# Fitting a minibinder to holo-[acyl-carrier-protein] synthase

The surface this minibinder covers on bacterial holo-[acyl-carrier-protein] synthase is mostly helical, with a short stretch of strand and a loop alongside. Phenylalanines and isoleucines give it a hydrophobic character, interrupted by charged side chains.

Target sequence: MLGCDIIEIERIEKSILKFGDNFLKHILSDNEIVLYNKRGKKAEFAAGRFAAKEAVSKALGTGIGIDYRFTDIEILPNEHGKPYVYLKSQKKENIEISISHSRMNAVAVCIIKEAE

Starting binder, 81 residues: NNYKSMDEIDQAEYLKYNAYAFGSPVSAAAVIYHILKDGEVKKLSKKNVKALKDHLKYAYEEKGMSKRFYKAVLKEIKKLQ

Backbone model:
């Protein structure tokens, strides 16, 4: 299963400037907010996580809705910086994610592999 | 701390900025649902309620939003009036 998303960083930046933590709490989990703060509160970090969660959601089909929030999808690095996906705090090693950004856009690609 | 009282925040603009940040109409509806469910937005003008309903109708009819989810969000929107 594949999912892909691209987002203009400026859209995220405008929402952060306008609403701060009241906006970020709808995108980033508590663990991701800690990481966001440690990395200098960069809009591109939040935009990258947003694009990644959209990509995961697309690859899952209808994973975001009544039962799941965006913050239920966590993307956290290991000790070497490799991002891992967690769904409701459960590590999902069959979900692979890649995040890139330019000055203007963040993009993410998600691949969900069958366990065999 | 960047928190402001919701009485000091334009609630229509709050929903707009949270909804417009999302690239998917269904994902936008999910965040709107949880904002309403959590009680962060208490009231909107009739114009803004209509805009929300039009968004949901589009997401349901054209973008794969489930009927169960569509009805759940409509229920929360009705509480704003």
């Amino acid at each position: 299963m594949l999912g892909c998303d691209i987002i203009e960083i400026e859209r995220i930046e405008k929402s952060i400037l306008k609403f701060g933590d009241n906006f970020l709490k709808h995108i980033l989990s508590d663990n991701e907010i800690v990481l966001y703060n440690k990395r200098g509160k960069k809009a591109e970090f939040a935009a990258g996580r947003f694009a990644a969660k959209e990509a995961v959601s697309k690859a899952l089909g209808t994973g975001i809705g009544i039962d799941y929030r965006f913050t239920d999808i966590e993307i956290l690095p290991n000790e070497h910086g490799k991002p891992y996906v967690y769904l409701k705090s459960q590590k999902k090693e069959n979900i692979e994610i890649s995040i890139s950004h330019s000055r203007m856009n963040a993009v993410a690609v998600c691949i969900i592999k069958e366990a065999e | 701390n960047n928190y402001k009282s919701m009485d000091e925040i334009d609630q229509a603009e709050y929903l707009k900025y949270n909804a417009y940040a999302f690239g998917s109409p269904v994902s936008a509806a999910a965040v709107i649902y949880h904002i309403l469910k959590d009680g962060e937005v208490k009231k909107l003008s009739k114009k803004n309620v209509k805009a929300l309903k039009d968004h949901l109708k589009y997401a349901y009819e054209e973008k794969g939003m489930s009927k169960r989810f569509y009805k759940a969000v409509l229920k929360e929107i009705k509480k704003l009036q």

The binder's first helix lies against target Phe19, Phe23 and Phe50, while its second and fourth helices meet the target loop around Ile66. All structures and outcomes here are computed rather than measured, with each effect judged by comparing how predicted interfaces score. Each variant is made from the running best, initially the starting binder.

## 1. Tyr14Phe/Ala19Val/His34Trp

Binder Tyr14 rests on target Phe19 and Asn22, hydrogen bonding to the Asn22 backbone and His26. Binder Ala19 has no steady contact, and His34 touches target Arg69 and hydrogen bonds to the Gly65 backbone.

The modelled interaction gets stronger, and all three replacements are carried forward. Phe14 keeps its packing without the hydrogen bonds, while Trp34 retains the histidine's contacts and adds target Ile66. The larger ring may cover the loop better, though no replacement can take sole credit.

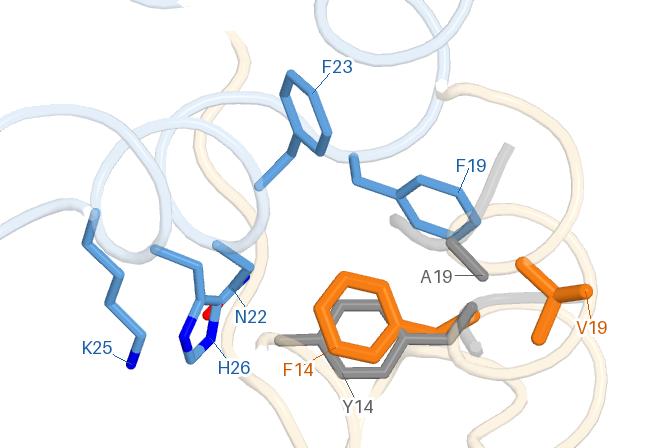
Tyr14Phe and Ala19Val with target Phe19, Asn22, Phe23 and His26, showing old side chains in gray, new ones in orange and target residues in blue. Dashes in these pictures mark polar contacts in a single prediction; the text counts only contacts that most of the models share.

## 2. Gln11Met

Gln11, in the binder's first helix, has no consistent target partner.

Predicted affinity increases greatly, making this the running best. Met11 has no steady partner either, but binder Tyr3 gains target Phe19 and a backbone hydrogen bond to Asn22, and binder Met6 reaches target His26. The benefit may be indirect, through repositioning of the binder's N-terminal loop.

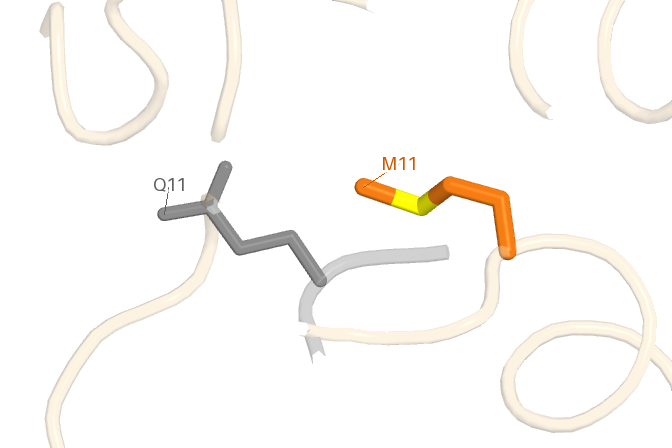
Gln11Met, with the old binder laid onto the new pose and no target residue close enough to draw.

## 3. Tyr3His/Phe14Met/Ala21Leu

Binder Tyr3 contacts target Phe19 and Asn22, Phe14 also leans on target Phe19, and Ala21 meets target Phe23.

This variant is a far poorer predicted binder. Leu21 adds target Arg11 and Ile12, and Met14 keeps Phe19, but His3 disengages and binder Met6, Ile9 and Tyr17 lose contacts. The added bulk may shift the helix, or the loop may need its tyrosine.

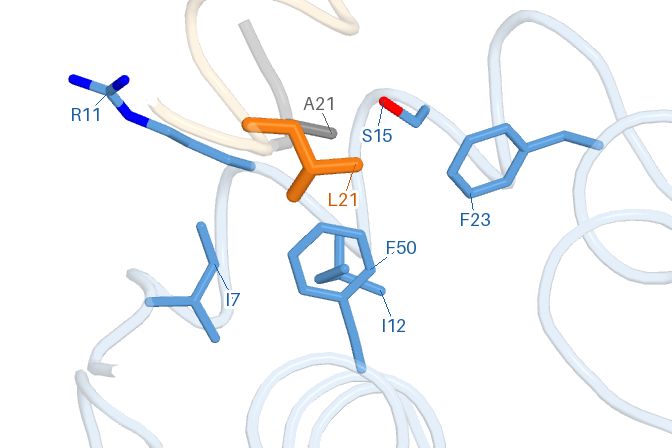
Ala21Leu among target Ile7, Arg11, Ile12, Ser15, Phe23 and Phe50.

## 4. Gly23Glu

Binder Gly23 sits in the loop after the first helix, without lasting target contact.

The calculation favors the replacement, which joins the running best. Glu23 lies against target Arg11 and forms a salt bridge with it. That attraction apparently outweighs repulsion from nearby target Glu8.

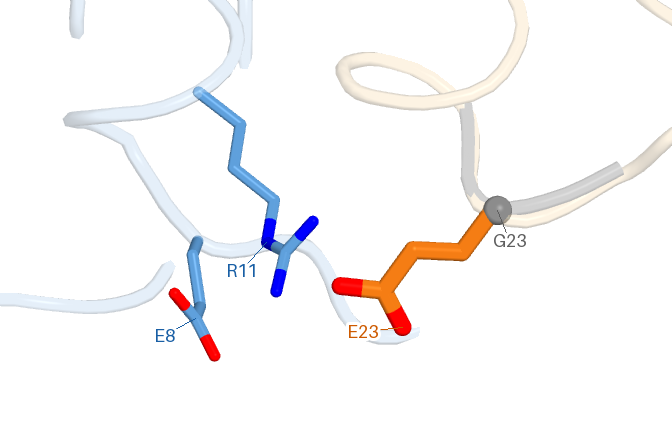
Gly23Glu beside target Glu8 and Arg11.

## 5. Ile9Leu/Phe22Met/Trp34Asn

Binder Ile9 touches target Phe19 and Asn22, and Phe22 nestles among target Phe23, Ile27, Phe50 and Phe70. Binder Trp34 spans target Gly65, Ile66 and Arg69.

Predicted affinity decreases sharply. Leu9 loses target Asn22, and Met22 loses target Phe23. Asn34 hydrogen bonds to Arg69 but gives up Gly65 and Ile66. Thinner packing at several sites is a plausible cause.

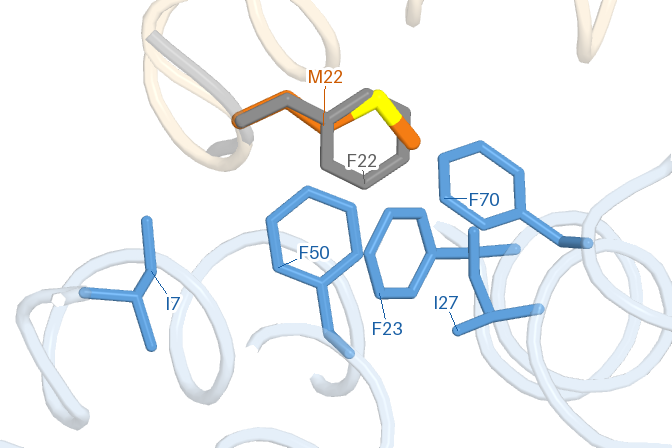
Phe22Met among target Ile7, Phe23, Ile27, Phe50 and Phe70.

## 6. Phe14Tyr/Trp34Lys/Leu36Ile

Binder Phe14 now covers target Phe19, Asn22 and Phe23. Trp34 lies on the target's Ile66 loop, while binder Leu36 has no regular partner.

The variant is far inferior by the score. It cannot be placed reliably on the target, so its contacts are unknown. Since the starting binder accommodates Tyr14, losing the tryptophan is a reasonable but unproven suspect.

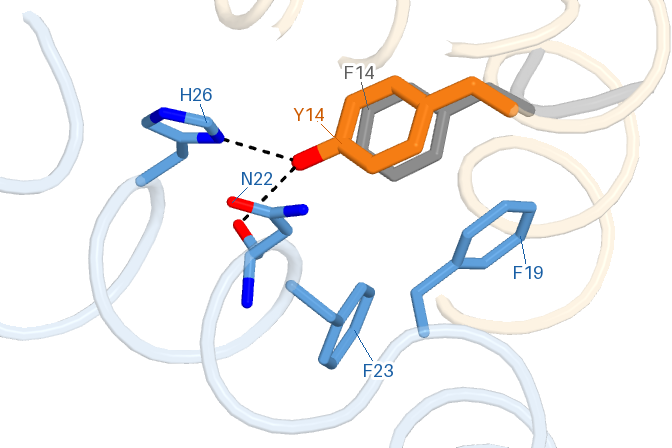
Phe14Tyr with target Phe19, Asn22, Phe23 and His26.

## 7. Ala21Gly

Binder Ala21 only grazes target Ile7, Arg11, Ile12, Ser15 and Phe23.

The modelled interaction gets weaker. Gly21 brushes just Ile7 and Arg11, and binder Phe14 loses target Asn22 and Phe23. Alanine's methyl group probably fills a small space and steadies the helix in a way flexible glycine cannot.

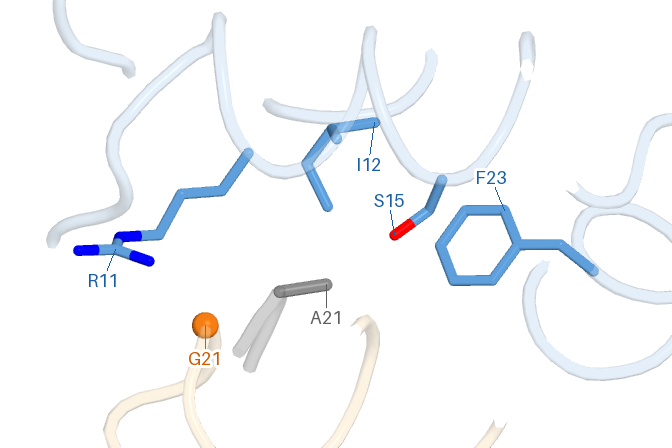
Ala21Gly near target Arg11, Ile12, Ser15 and Phe23.

## 8. Val26Ile

Val26, in the binder's second helix, makes glancing contact with target Ile64.

Predicted affinity is essentially unchanged, and valine stays. Ile26 also just skims Ile64, suggesting that its extra carbon finds little to bury.

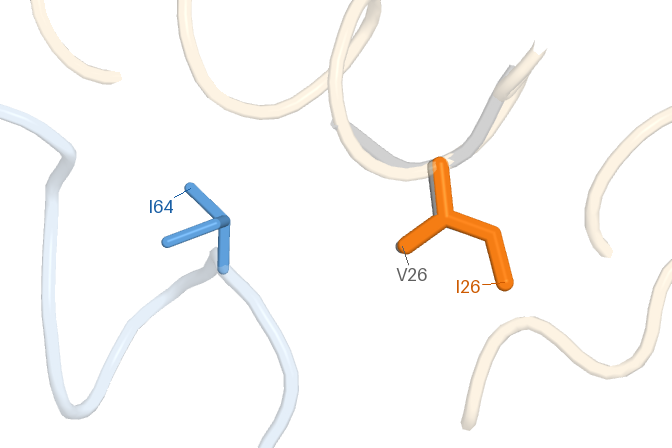
Val26Ile next to target Ile64.

## 9. Phe22Leu

Binder Phe22 sits in the cluster of target Phe23, Ile27, Phe50 and Phe70.

The calculation has no clear preference, so phenylalanine is retained. Leu22 keeps all but Phe23, which binder Asn18 picks up. This site seems to accept hydrophobic bulk without requiring an aromatic ring.

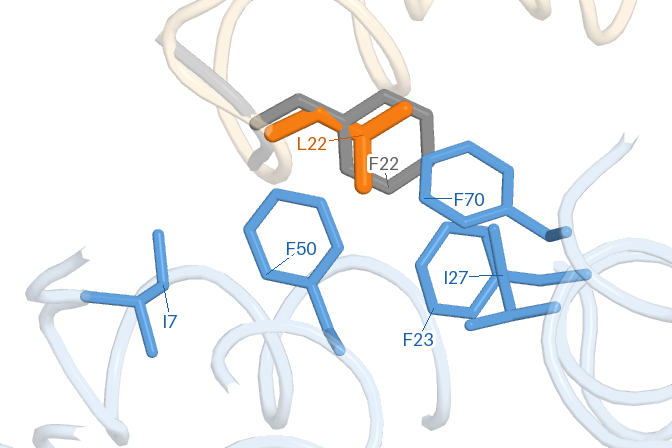
Phe22Leu among target Ile7, Phe23, Ile27, Phe50 and Phe70.

## 10. Met6Tyr/Ile35Gln/Arg68His

Binder Met6 touches target Asn22 and His26, and Ile35 also meets His26. Binder Arg68 lies along target Ile66 and forms a salt bridge with Asp67.

The combination is strongly disfavored by the calculation. Tyr6 adds hydrogen bonds to target His26 and the Asn22 backbone, and Gln35 keeps His26. However, His68 loses the salt bridge and scarcely reaches Ile66, and binder Tyr3 loses its contacts. These losses may outweigh the new bonds.

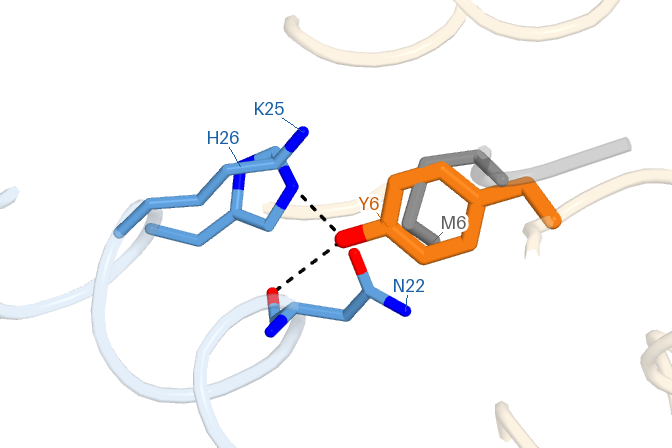
Met6Tyr with target Asn22, Lys25 and His26.

## 11. Phe69Tyr

Phe69, in the binder's fourth helix, presses against target Gly65 and Ile66.

The modelled interaction gets much weaker. Tyr69 keeps both partners, so local contacts do not explain the drop, although binder Phe14 loses some packing elsewhere. One possibility is that the hydroxyl is costly to bury here.

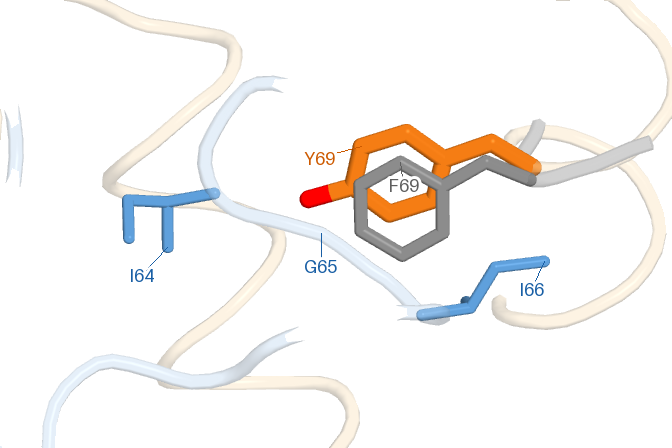
Phe69Tyr beside target Ile64, Gly65 and Ile66.

## 12. Phe14Gln

The ring of binder Phe14 lies across target Phe19, Asn22 and Phe23.

Glutamine makes a poorer predicted binder. It holds only Phe19, and binder Tyr3 loses target Phe19 and Asn22. This isolated change suggests that a broad nonpolar ring suits the aromatic patch better than a flexible amide.

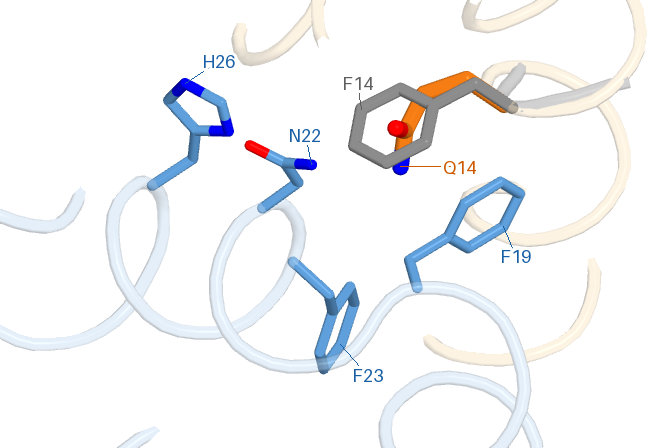
Phe14Gln with target Phe19, Asn22, Phe23 and His26.

## 13. Glu23Ile

Binder Glu23 pairs with target Arg11, close to the like charge of target Glu8.

Predicted affinity decreases. Ile23 touches Arg11 and adds target Ile7, but cannot form a salt bridge. Charge pairing appears more valuable here than extra hydrophobic contact.

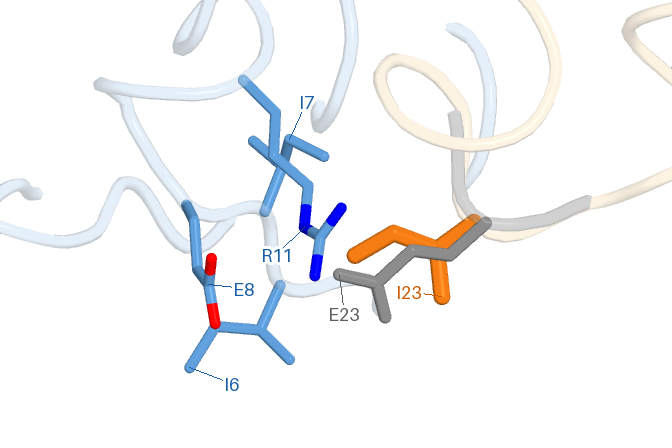
Glu23Ile near target Ile6, Ile7, Glu8 and Arg11.

## 14. Met6Phe/Trp34Arg/Leu52Ile

Binder Met6 meets target Asn22 and His26, and Trp34 engages target Gly65, Ile66 and Arg69. Leu52, in the binder's third helix, has no steady target contact.

By the score, the result is far inferior. Phe6 keeps the same partners, and Ile52 gains none. Arg34 hydrogen bonds to the Ile66 backbone but no longer packs against that residue, and it brings positive charge next to Arg69. Repulsion likely contributes, though it is not tested alone.

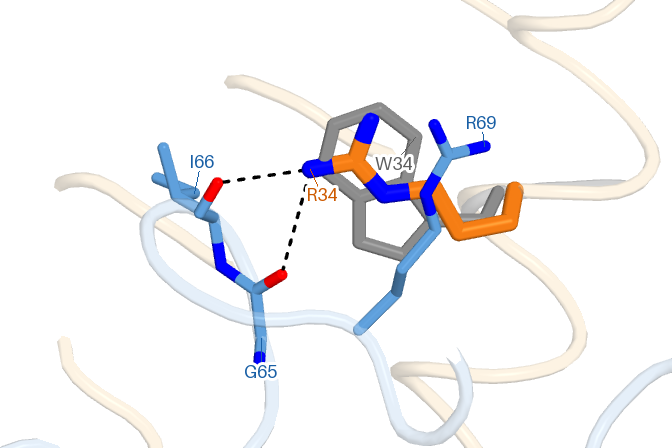
Trp34Arg beside target Gly65, Ile66 and Arg69.

## 15. Tyr17Ala

Binder Tyr17 rests on target Lys18 and Phe19, and its backbone hydrogen bonds to target Ser15.

The modelled interaction stays about level, and the running best keeps tyrosine. Ala17 preserves the hydrogen bond and the Phe19 contact. The ring seems dispensable, perhaps because neither interaction requires it.

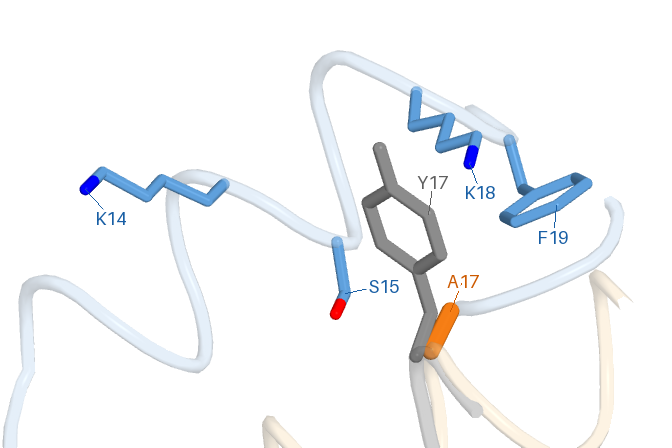
Tyr17Ala with target Lys14, Ser15, Lys18 and Phe19.

## 16. Tyr33Leu/Glu40Leu/Phe69Thr

Binder Tyr33 and Phe69 both contact target Ile66, with Phe69 also on Gly65. Binder Glu40 forms a salt bridge with target Lys25 and a hydrogen bond with His26.

The calculation heavily disfavors this variant and finds no dependable arrangement of the complex. Removing both rings and a charge pair may undermine two parts of the interface at once.

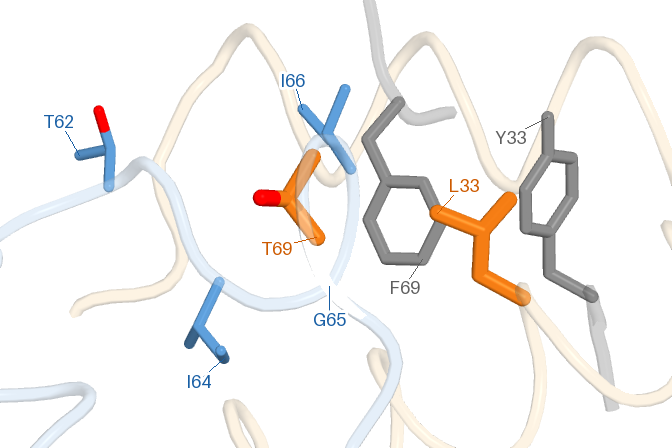
Phe69Thr and Tyr33Leu with target Thr62, Ile64, Gly65 and Ile66.

## 17. Phe14Thr/Tyr20Glu/Ala21Tyr

Binder Phe14 covers target Phe19, Asn22 and Phe23. Tyr20 holds target Arg11 through packing and a backbone hydrogen bond, while neighboring binder Ala21 makes only light contacts.

The result is a much poorer predicted binder. Thr14 has no steady partner, Glu20 hardly reaches Arg11, and Tyr21 merely brushes target Arg11 and Ser15. Binder Met6 and Ile9 also lose contacts, suggesting that the first helix no longer seats well.

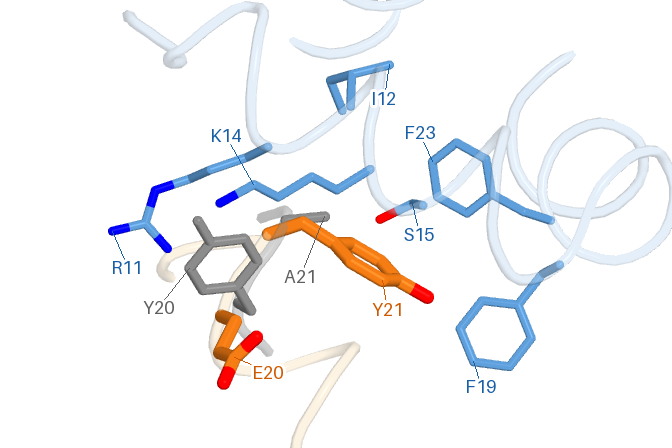
Ala21Tyr and Tyr20Glu near target Arg11, Ile12, Ser15 and Phe23.

## 18. Glu13Leu/Val31Ile/Glu40Val

Binder Glu13 forms a salt bridge with target Lys18, Val31 touches target His26 and Phe70, and Glu40 engages target Lys25 and His26.

Predicted affinity decreases steeply. Leu13 lies against target Lys18 and Phe19, Ile31 trades target His26 for Ile27, and Val40 loses contact. The loss of both salt bridges may be responsible, along with reduced coverage of His26.

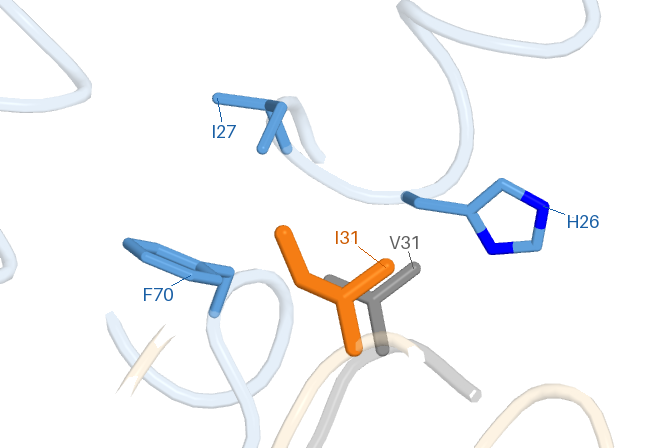
Val31Ile among target His26, Ile27 and Phe70.

## What this target wants from a binder

The best design overall is variant 4, carrying Gln11Met/Tyr14Phe/Ala19Val/Gly23Glu/His34Trp. It is a far better predicted binder than the start, with a confidently modelled interface.

Final sequence: NNYKSMDEIDMAEFLKYNVYAFESPVSAAAVIYWILKDGEVKKLSKKNVKALKDHLKYAYEEKGMSKRFYKAVLKEIKKLQ

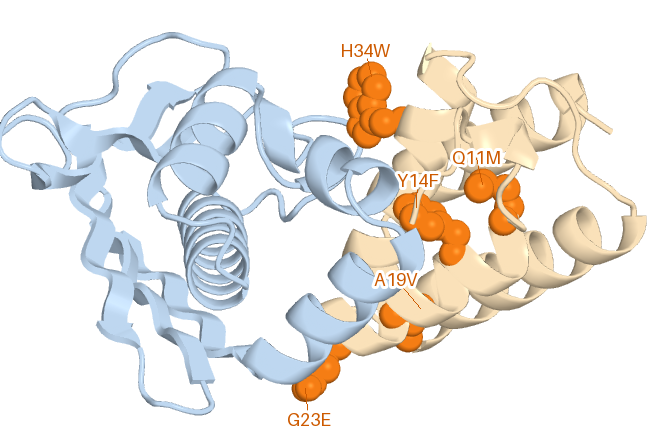
The final complex, with the target in pale blue, the binder in pale orange and side chains that differ from the start as orange spheres.

The predictions favor nonpolar coverage of the target's phenylalanines, with phenylalanine at binder position 14 and phenylalanine or leucine at 22. Alanine fares best among the residues tried at 21, and methionine at 11 helps without steady target contact. Binder positions 17 and 26 tolerate the replacements tried.

Around target Ile66, the favored design places Tyr33, Trp34 and Phe69, although only position 69 is tested alone. Binder Glu23 pairs with target Arg11. Combined replacements also suggest keeping binder Glu13, Glu40 and Arg68 opposite target Lys18, Lys25 and Asp67, respectively.

The predictions argue against glutamine at binder position 14, glycine at 21, trading glutamate for isoleucine at 23 and, especially, tyrosine at 69. More tentatively, they discourage bulky residues at 21, positive charge at 34 beside target Arg69, and exchanging the other salt bridges for hydrophobic contact.